User: A tryptophan, the only one in the target, sits on a helix at the site I am interested in. The target is the NIF system FeS cluster assembly NifU N-terminal domain-containing protein from Ligilactobacillus saerimneri, and the design is a 90-residue minibinder.

Target: MGLASLNNLYREIVLEHAQYPQNKGSLPKATHEQTLHNPTCGDTITVQLQIQDNKVIQACFSGQGCSISQASASILTEVVQGHSVDDCRHMVTAFSDLVIGQEIEPADEQLLGDAAILGSVAQFPTRIKCATLAWKALYQAIGATEEGR

Starting binder: HRGRSLREILQDLKVYFIMIMQSPRARVIFREENGRIVVRVTYRLRGRPRRELERVLTEEQIDALYDFMEEYPNGGDSDEIYLEFLRIIQ

Here is the predicted structure of the unmutated complex.
Amino acid sequence: MGLASLNNLYREIVLEHAQYPQNKGSLPKATHEQTLHNPTCGDTITVQLQIQDNKVIQACFSGQGCSISQASASILTEVVQGHSVDDCRHMVTAFSDLVIGQEIEPADEQLLGDAAILGSVAQFPTRIKCATLAWKALYQAIGATEEGR
Amino acid sequence: HRGRSLREILQDLKVYFIMIMQSPRARVIFREENGRIVVRVTYRLRGRPRRELERVLTEEQIDALYDFMEEYPNGGDSDEIYLEFLRIIQ
Repeated sequence: MGLASLNNLYREIVLEHAQYPQNKGSLPKATHEQTLHNPTCGDTITVQLQIQDNKVIQACFSGQGCSISQASASILTEVVQGHSVDDCRHMVTAFSDLVIGQEIEPADEQLLGDAAILGSVAQFPTRIKCATLAWKALYQAIGATEEGR
Repeated sequence: HRGRSLREILQDLKVYFIMIMQSPRARVIFREENGRIVVRVTYRLRGRPRRELERVLTEEQIDALYDFMEEYPNGGDSDEIYLEFLRIIQ
């Protein structure tokens, strides 16, 4: 797939998720939650998770933002469902490499699913913050690393 | 970083410096090589030419980076904050 075709796919997926977001709303049984603001563009995203037995049972997002931040949050809520907390930390790390143009392992690309197309944002550095806002909120909501007492 | 694996340290550093502490003047990349964490920084301080450095991080430097992240939990993009980061890894 050439660069022009990949950019067209990126635009289609971003527009689809921005217009028809998945899992947008409130999660009454949320066990983990984080709200973050992007002061540069004014985006605000809340990520809510129901985590049981170290697994994400359900994920939702809410808030306001540009098409890229909304699409990224929508995709995030789809790809994390059913995964362990450790998988989600790995997803965020792989996503961080992806959005700055670093190559990621094929297994990580498969783990990210539709989120892998957001790697095209590396061509638009001013938009990387938009793409990462929900993923930062996810990382903070599940805790970076559990520490001792 | 006591009690954290190399993988966990790398995850924390990537998230902090890529997602939290972004700047148009600096690009920070972390990777693992041979059981060690390597950082590559391309940066341009105000009024100065662009520079690059690459370092293998010691345990002492990793500890200092955790102190830095705790001191600046919301990050920043001022030259002063980036100079402090650079001092730690040089």

What does Gln22Glu do in the binder?

Advisor: It is expected to reduce affinity. All structures and outcomes here are inferred from computed predictions, not measured. The replacement puts a negative charge in a loop, but neither version docks in a reliable position, so contacts cannot explain the loss. The starting binder remains the working design.

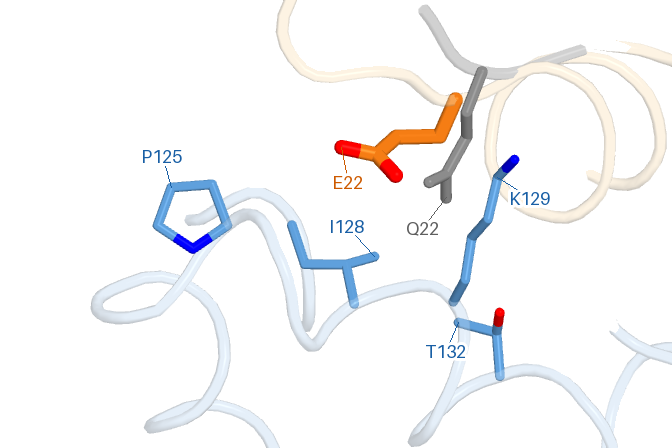
Gln22Glu, with the old side chain in gray, the new one in orange, and target Pro125, Ile128, Lys129 and Thr132 in blue. Dashes in these pictures mark polar contacts in a single prediction; the description keeps to bonds found in a majority of the models.

User: What about Arg27Asn?

Advisor: Predicted affinity falls, and the candidate is dropped. A long, positive side chain on the first strand becomes a short, neutral amide, and the binder's placement stays uncertain.

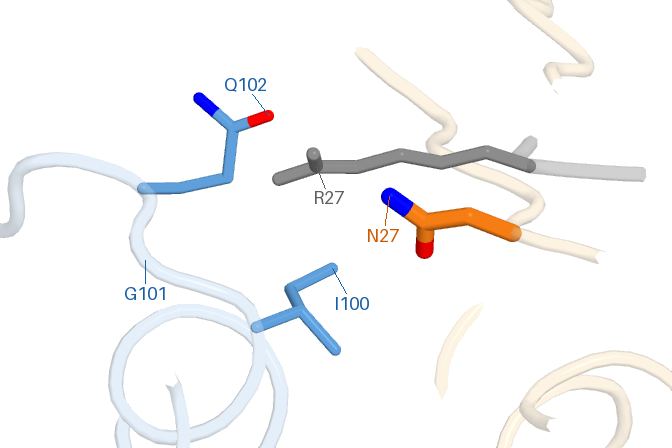
Arg27Asn with target Ile100, Gly101 and Gln102.

User: And Gln11Ser?

Advisor: Affinity is expected to stay about the same. Shortening this polar residue in the first helix does not settle the docking, and the working design keeps Gln11.

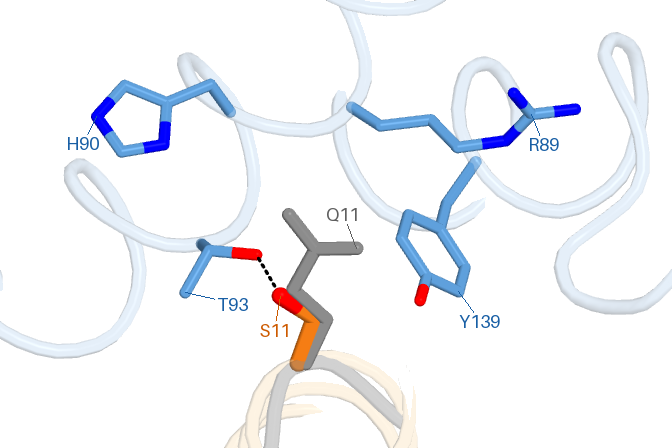
Gln11Ser with target Arg89, His90, Thr93 and Tyr139.

User: How does Lys14Trp + Ile18Ser + Arg27Asn + Ile29Val fare?

Advisor: The combination is expected to reduce affinity and is set aside. It removes two positive charges, adds a bulky ring and shrinks two isoleucines across the first helix and strand. No single replacement can be blamed.

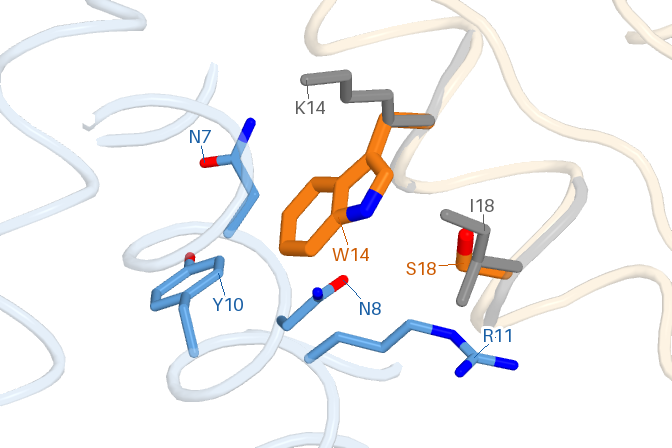
Lys14Trp + Ile18Ser with target Asn7, Asn8, Tyr10 and Arg11, the old binder overlaid on the new pose.

User: What does Arg27Pro do?

Advisor: Lower affinity is expected, so arginine stays. Proline lacks the backbone NH used in strand pairing, which may contribute, though there is no dependable interface to inspect.

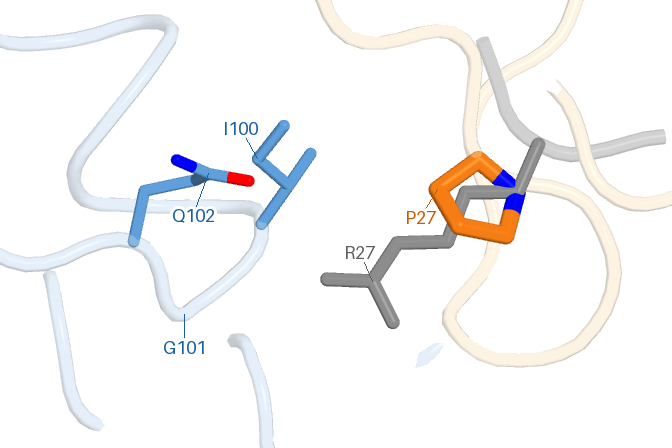
Arg27Pro with target Ile100, Gly101 and Gln102.

User: And Arg27His?

Advisor: This too is expected to reduce affinity and is not kept. Histidine is shorter than arginine and mostly uncharged, so reach or charge may matter here, although the docking remains unresolved.

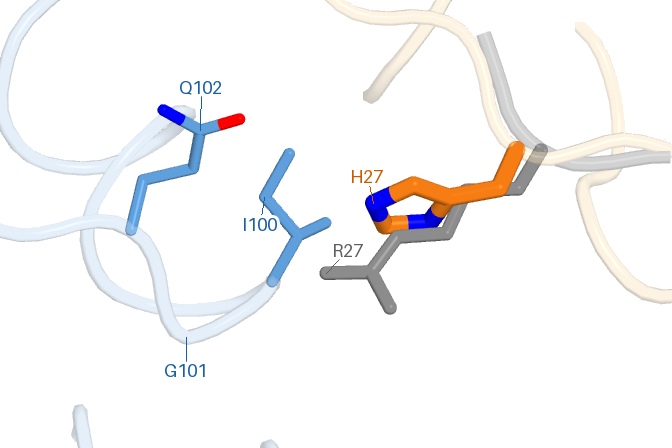
Arg27His with target Ile100, Gly101 and Gln102.

User: What about Arg4Lys + Gln11Tyr + Ile18Leu + Arg27Met?

Advisor: Computed affinity drops below that of the starting binder, which remains the working design. The replacements span the opening loop, first helix and first strand, and no trustworthy contacts help separate their effects.

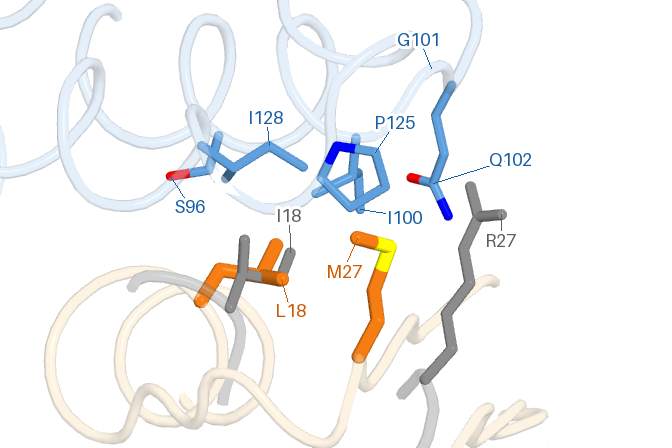
Ile18Leu + Arg27Met with target Ser96, Ile100, Gln102 and Ile128.

User: How about Lys14Leu?

Advisor: A reduction in affinity is expected, so lysine stays. Leucine suits a helix but gives up the positive charge, and the binder still has no settled position.

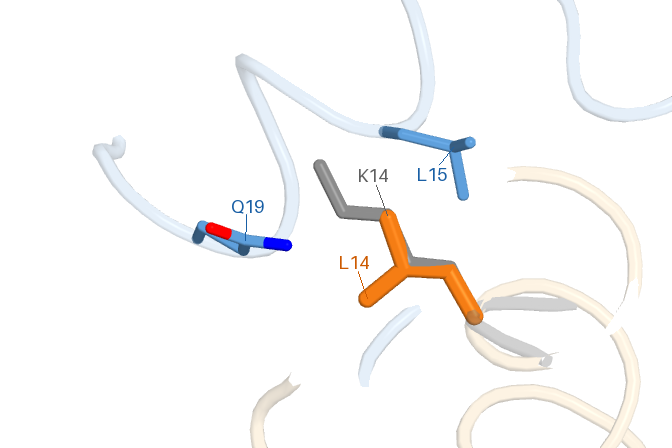
Lys14Leu with target Leu15 and Gln19, the old binder overlaid on the new pose.

User: And Lys14Tyr?

Advisor: Tyrosine is also expected to reduce affinity and is discarded. It puts a neutral aromatic ring in place of the charge, with the placement again too uncertain to interpret.

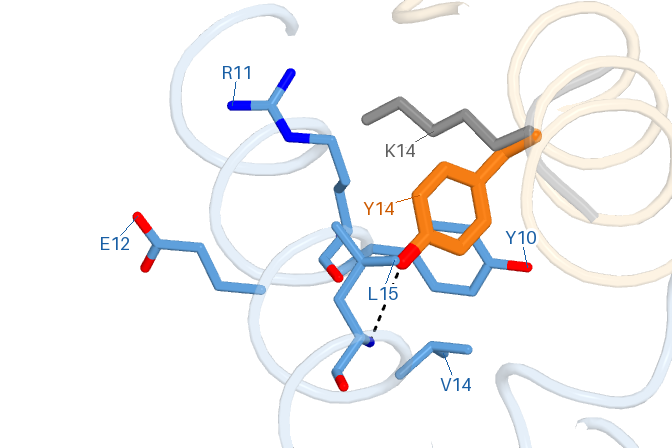
Lys14Tyr with target Tyr10, Arg11, Glu12, Val14 and Leu15, the old binder overlaid on the new pose.

User: What does Ile18Ala do?

Advisor: It is expected to enhance affinity greatly, and this candidate becomes the working design. The binder now docks with confidence, with Ala18 in its first helix resting against target Ser96. A methyl group plausibly lets the two helices approach more closely than branched isoleucine does, and alanine also favors helix formation. The earlier serine and leucine came with other replacements, so they are not clean tests of size.

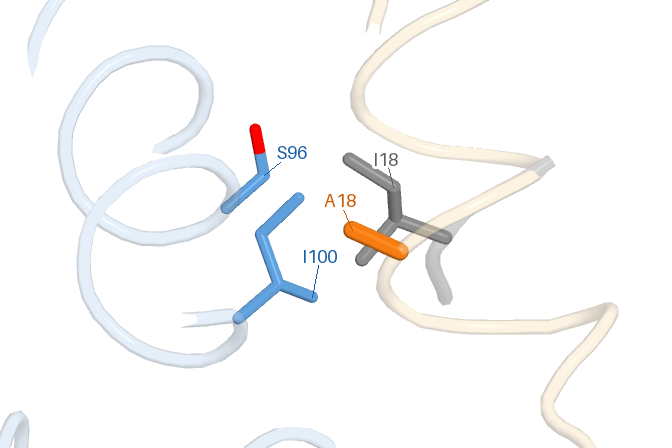
Ile18Ala with target Ser96 and Ile100.

User: How does Ser23Thr + Arg27Lys + Glu71Arg + Asn74Glu fare?

Advisor: Together they are expected to enhance affinity, and all four enter the working design. Binder Lys27 preserves arginine's hydrogen bond to the backbone of target Ile100. Loop positions 23 and 74, and position 71 in the second helix, make no lasting target contact before or after. Elsewhere, binder Glu8 comes to lie against target Thr145. The gain cannot be assigned to any one replacement.

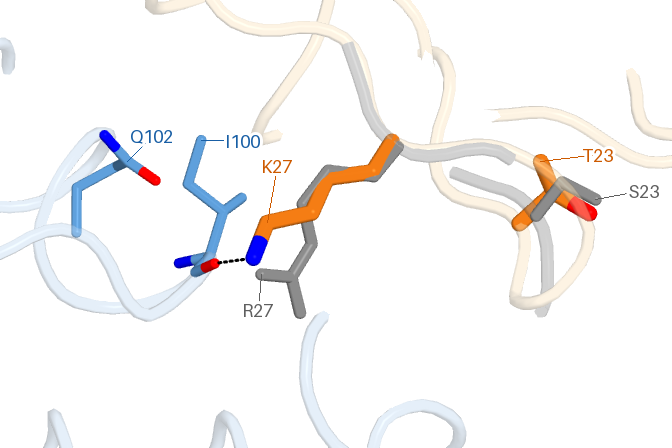
Arg27Lys + Ser23Thr with target Ile100 and Gln102.

User: What about Lys14Asn?

Advisor: Predicted affinity falls sharply, so Lys14 stays. In the working design, this lysine lies against target Thr93 and Asp97 and forms a salt bridge with the aspartate. With short, neutral asparagine, reliable docking is lost altogether. The charge pair probably anchors the helix, which is consistent with the earlier losses at this position.

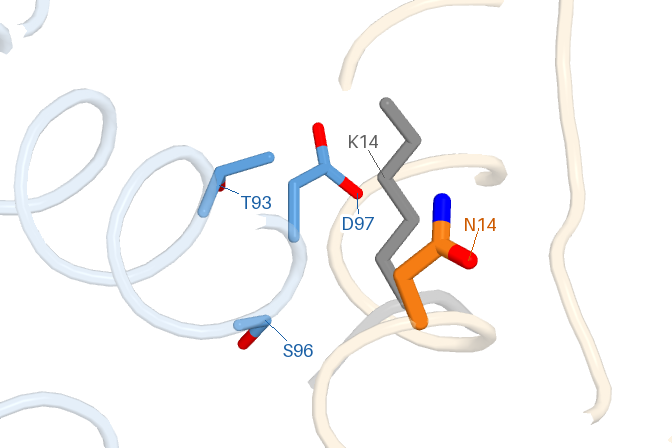
Lys14Asn with target Thr93, Ser96 and Asp97, the variant overlaid on the earlier design's pose.

User: And Lys27Ile?

Advisor: It is expected to reduce affinity and is not carried forward. Isoleucine's side chain cannot donate lysine's hydrogen bond to the backbone of target Ile100, and it finds no stable contact instead. Taken with asparagine, proline and histidine, this suggests a preference for a long, positively charged donor.

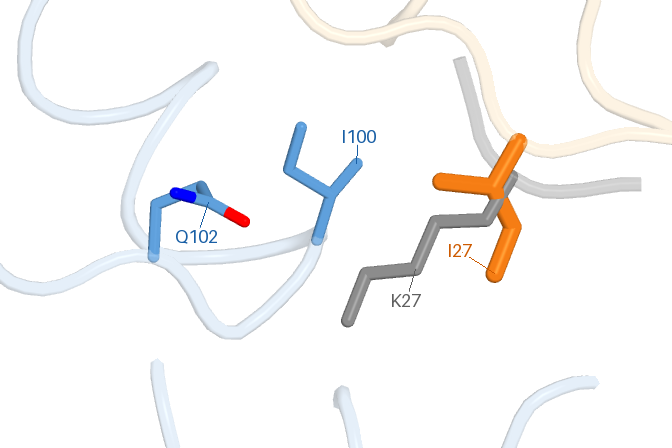
Lys27Ile with target Ile100 and Gln102.

User: What does Gln11Glu do?

Advisor: A large reduction in affinity is expected, and Gln11 stays. Both side chains touch target Thr93, and glutamate even adds a salt bridge to target Arg89, but binder Glu8 loses its contact with target Thr145. These contacts do not readily explain so large a loss. One possibility is that another acid beside binder Glu8 and Asp12 crowds negative charge onto the helix.

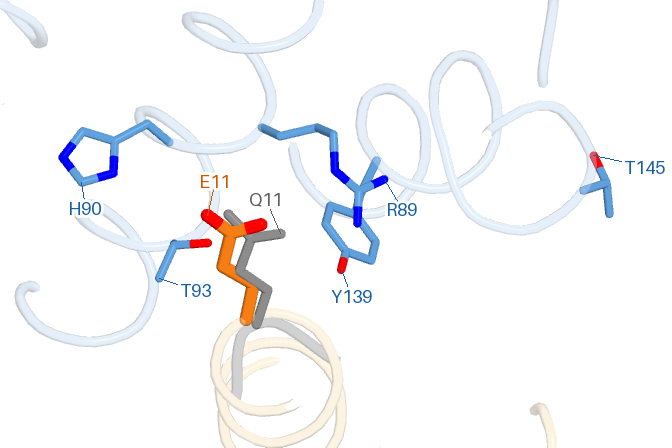
Gln11Glu with target Arg89, His90, Thr93, Tyr139 and Thr145.

User: How about Ile20Ser?

Advisor: This replacement is expected to enhance affinity by a wide margin, and it joins the working design. Isoleucine, in the first helix, only leans against target Lys136, whereas serine forms a hydrogen bond with it. A small hydroxyl group probably suits the lysine's charged tip better than a bulky hydrocarbon. In this candidate, binder Glu74 also forms a salt bridge with the same lysine.

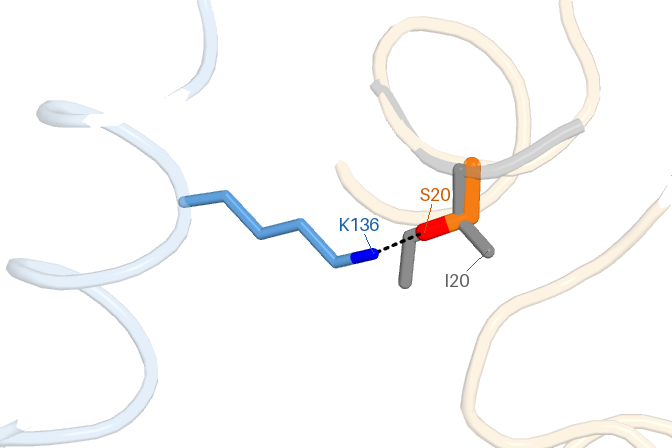
Ile20Ser with target Lys136.

User: What about Leu6Arg + Ala18Gly + Gln22Glu + Ile29His?

Advisor: The set is expected to reduce affinity severely, leaving the working design unchanged. Where Ala18 sits against target Ser96, glycine only grazes Ser96, Val99 and Ile100. Likewise, the packing of Gln22 against target Ile128 gives way to glancing contact with Ile100 and Ile128. Position 29 still touches target Gln102, position 6 in the first helix has no persistent contact either way, and binder Met19 gains one with target Phe95. Looser packing at 18 and 22 is a plausible cause, but this candidate isolates neither.

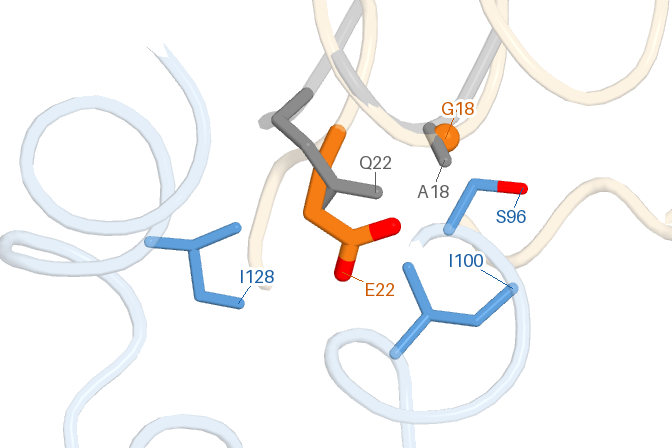
Gln22Glu + Ala18Gly with target Ser96, Ile100 and Ile128.

User: And Glu8Asp?

Advisor: Expected affinity is essentially unchanged, so Glu8 stays. The shorter acid in the first helix loses the hydrogen bond to target Thr145 and only brushes target Tyr139, suggesting that this bond contributes little.

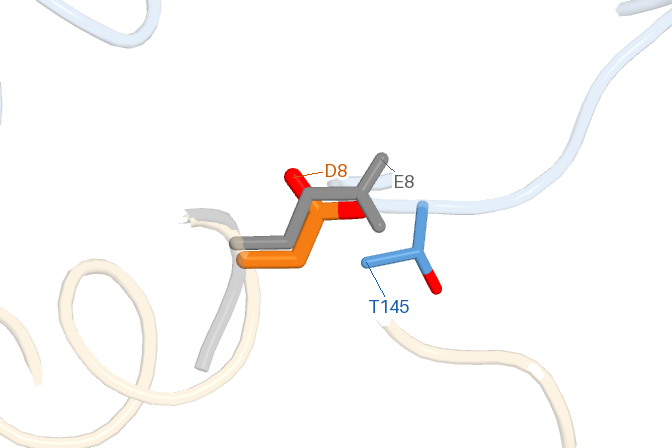
Glu8Asp with target Thr145.

User: Which design comes out best overall?

Advisor: The one carrying Ile18Ala + Ile20Ser + Ser23Thr + Arg27Lys + Glu71Arg + Asn74Glu. Its interface is modelled with confidence, and its predicted affinity is far above that of the starting binder.

Final binder: HRGRSLREILQDLKVYFAMSMQTPRAKVIFREENGRIVVRVTYRLRGRPRRELERVLTEEQIDALYDFMERYPEGGDSDEIYLEFLRIIQ

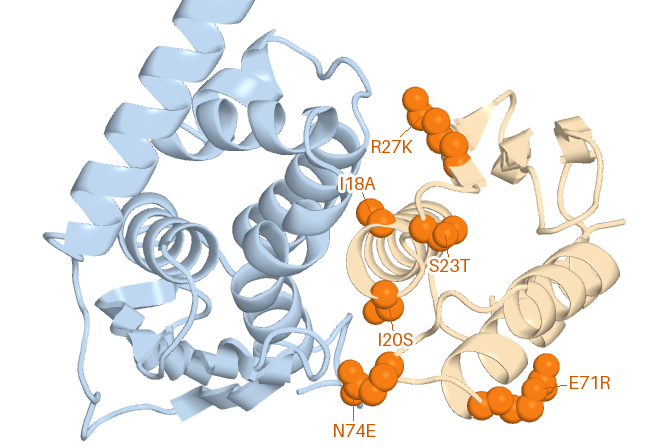
The whole final complex, with the target in pale blue, the binder in pale orange, and side chains that differ from the start as orange spheres.

User: What does this target want from a binder?

Advisor: The predictions favor a helix lying close against the target's helices. The clearest preferences are lysine at binder position 14 to pair with target Asp97, a small alanine at 18 against target Ser96, and serine at 20 to hydrogen-bond with target Lys136. A long, positive side chain is favored at 27, although its bond to the backbone of target Ile100 is not among the final contacts.

Binder Met19 supplies a hydrophobic center, nestling among target Val92, Ser96, Thr132, Lys136 and the lone tryptophan, Trp135. Binder Val15 meets target Val92 and Tyr139, and binder Asp12 hydrogen-bonds to that tyrosine. No candidate varies these three positions, so their importance rests on the modelled structure alone. Around them, binder Gln11, Gln22, Ile29 and Glu74 meet target Thr93, Ile128, Gln102 and Lys136, respectively, while position 8 accepts either acid.

The predictions disfavor losing the positive charge at 14 or 27, bulky isoleucine at 18 or 20, and glutamate at 11 or 22. Glycine at 18 is suspect too, though it appears only alongside other replacements.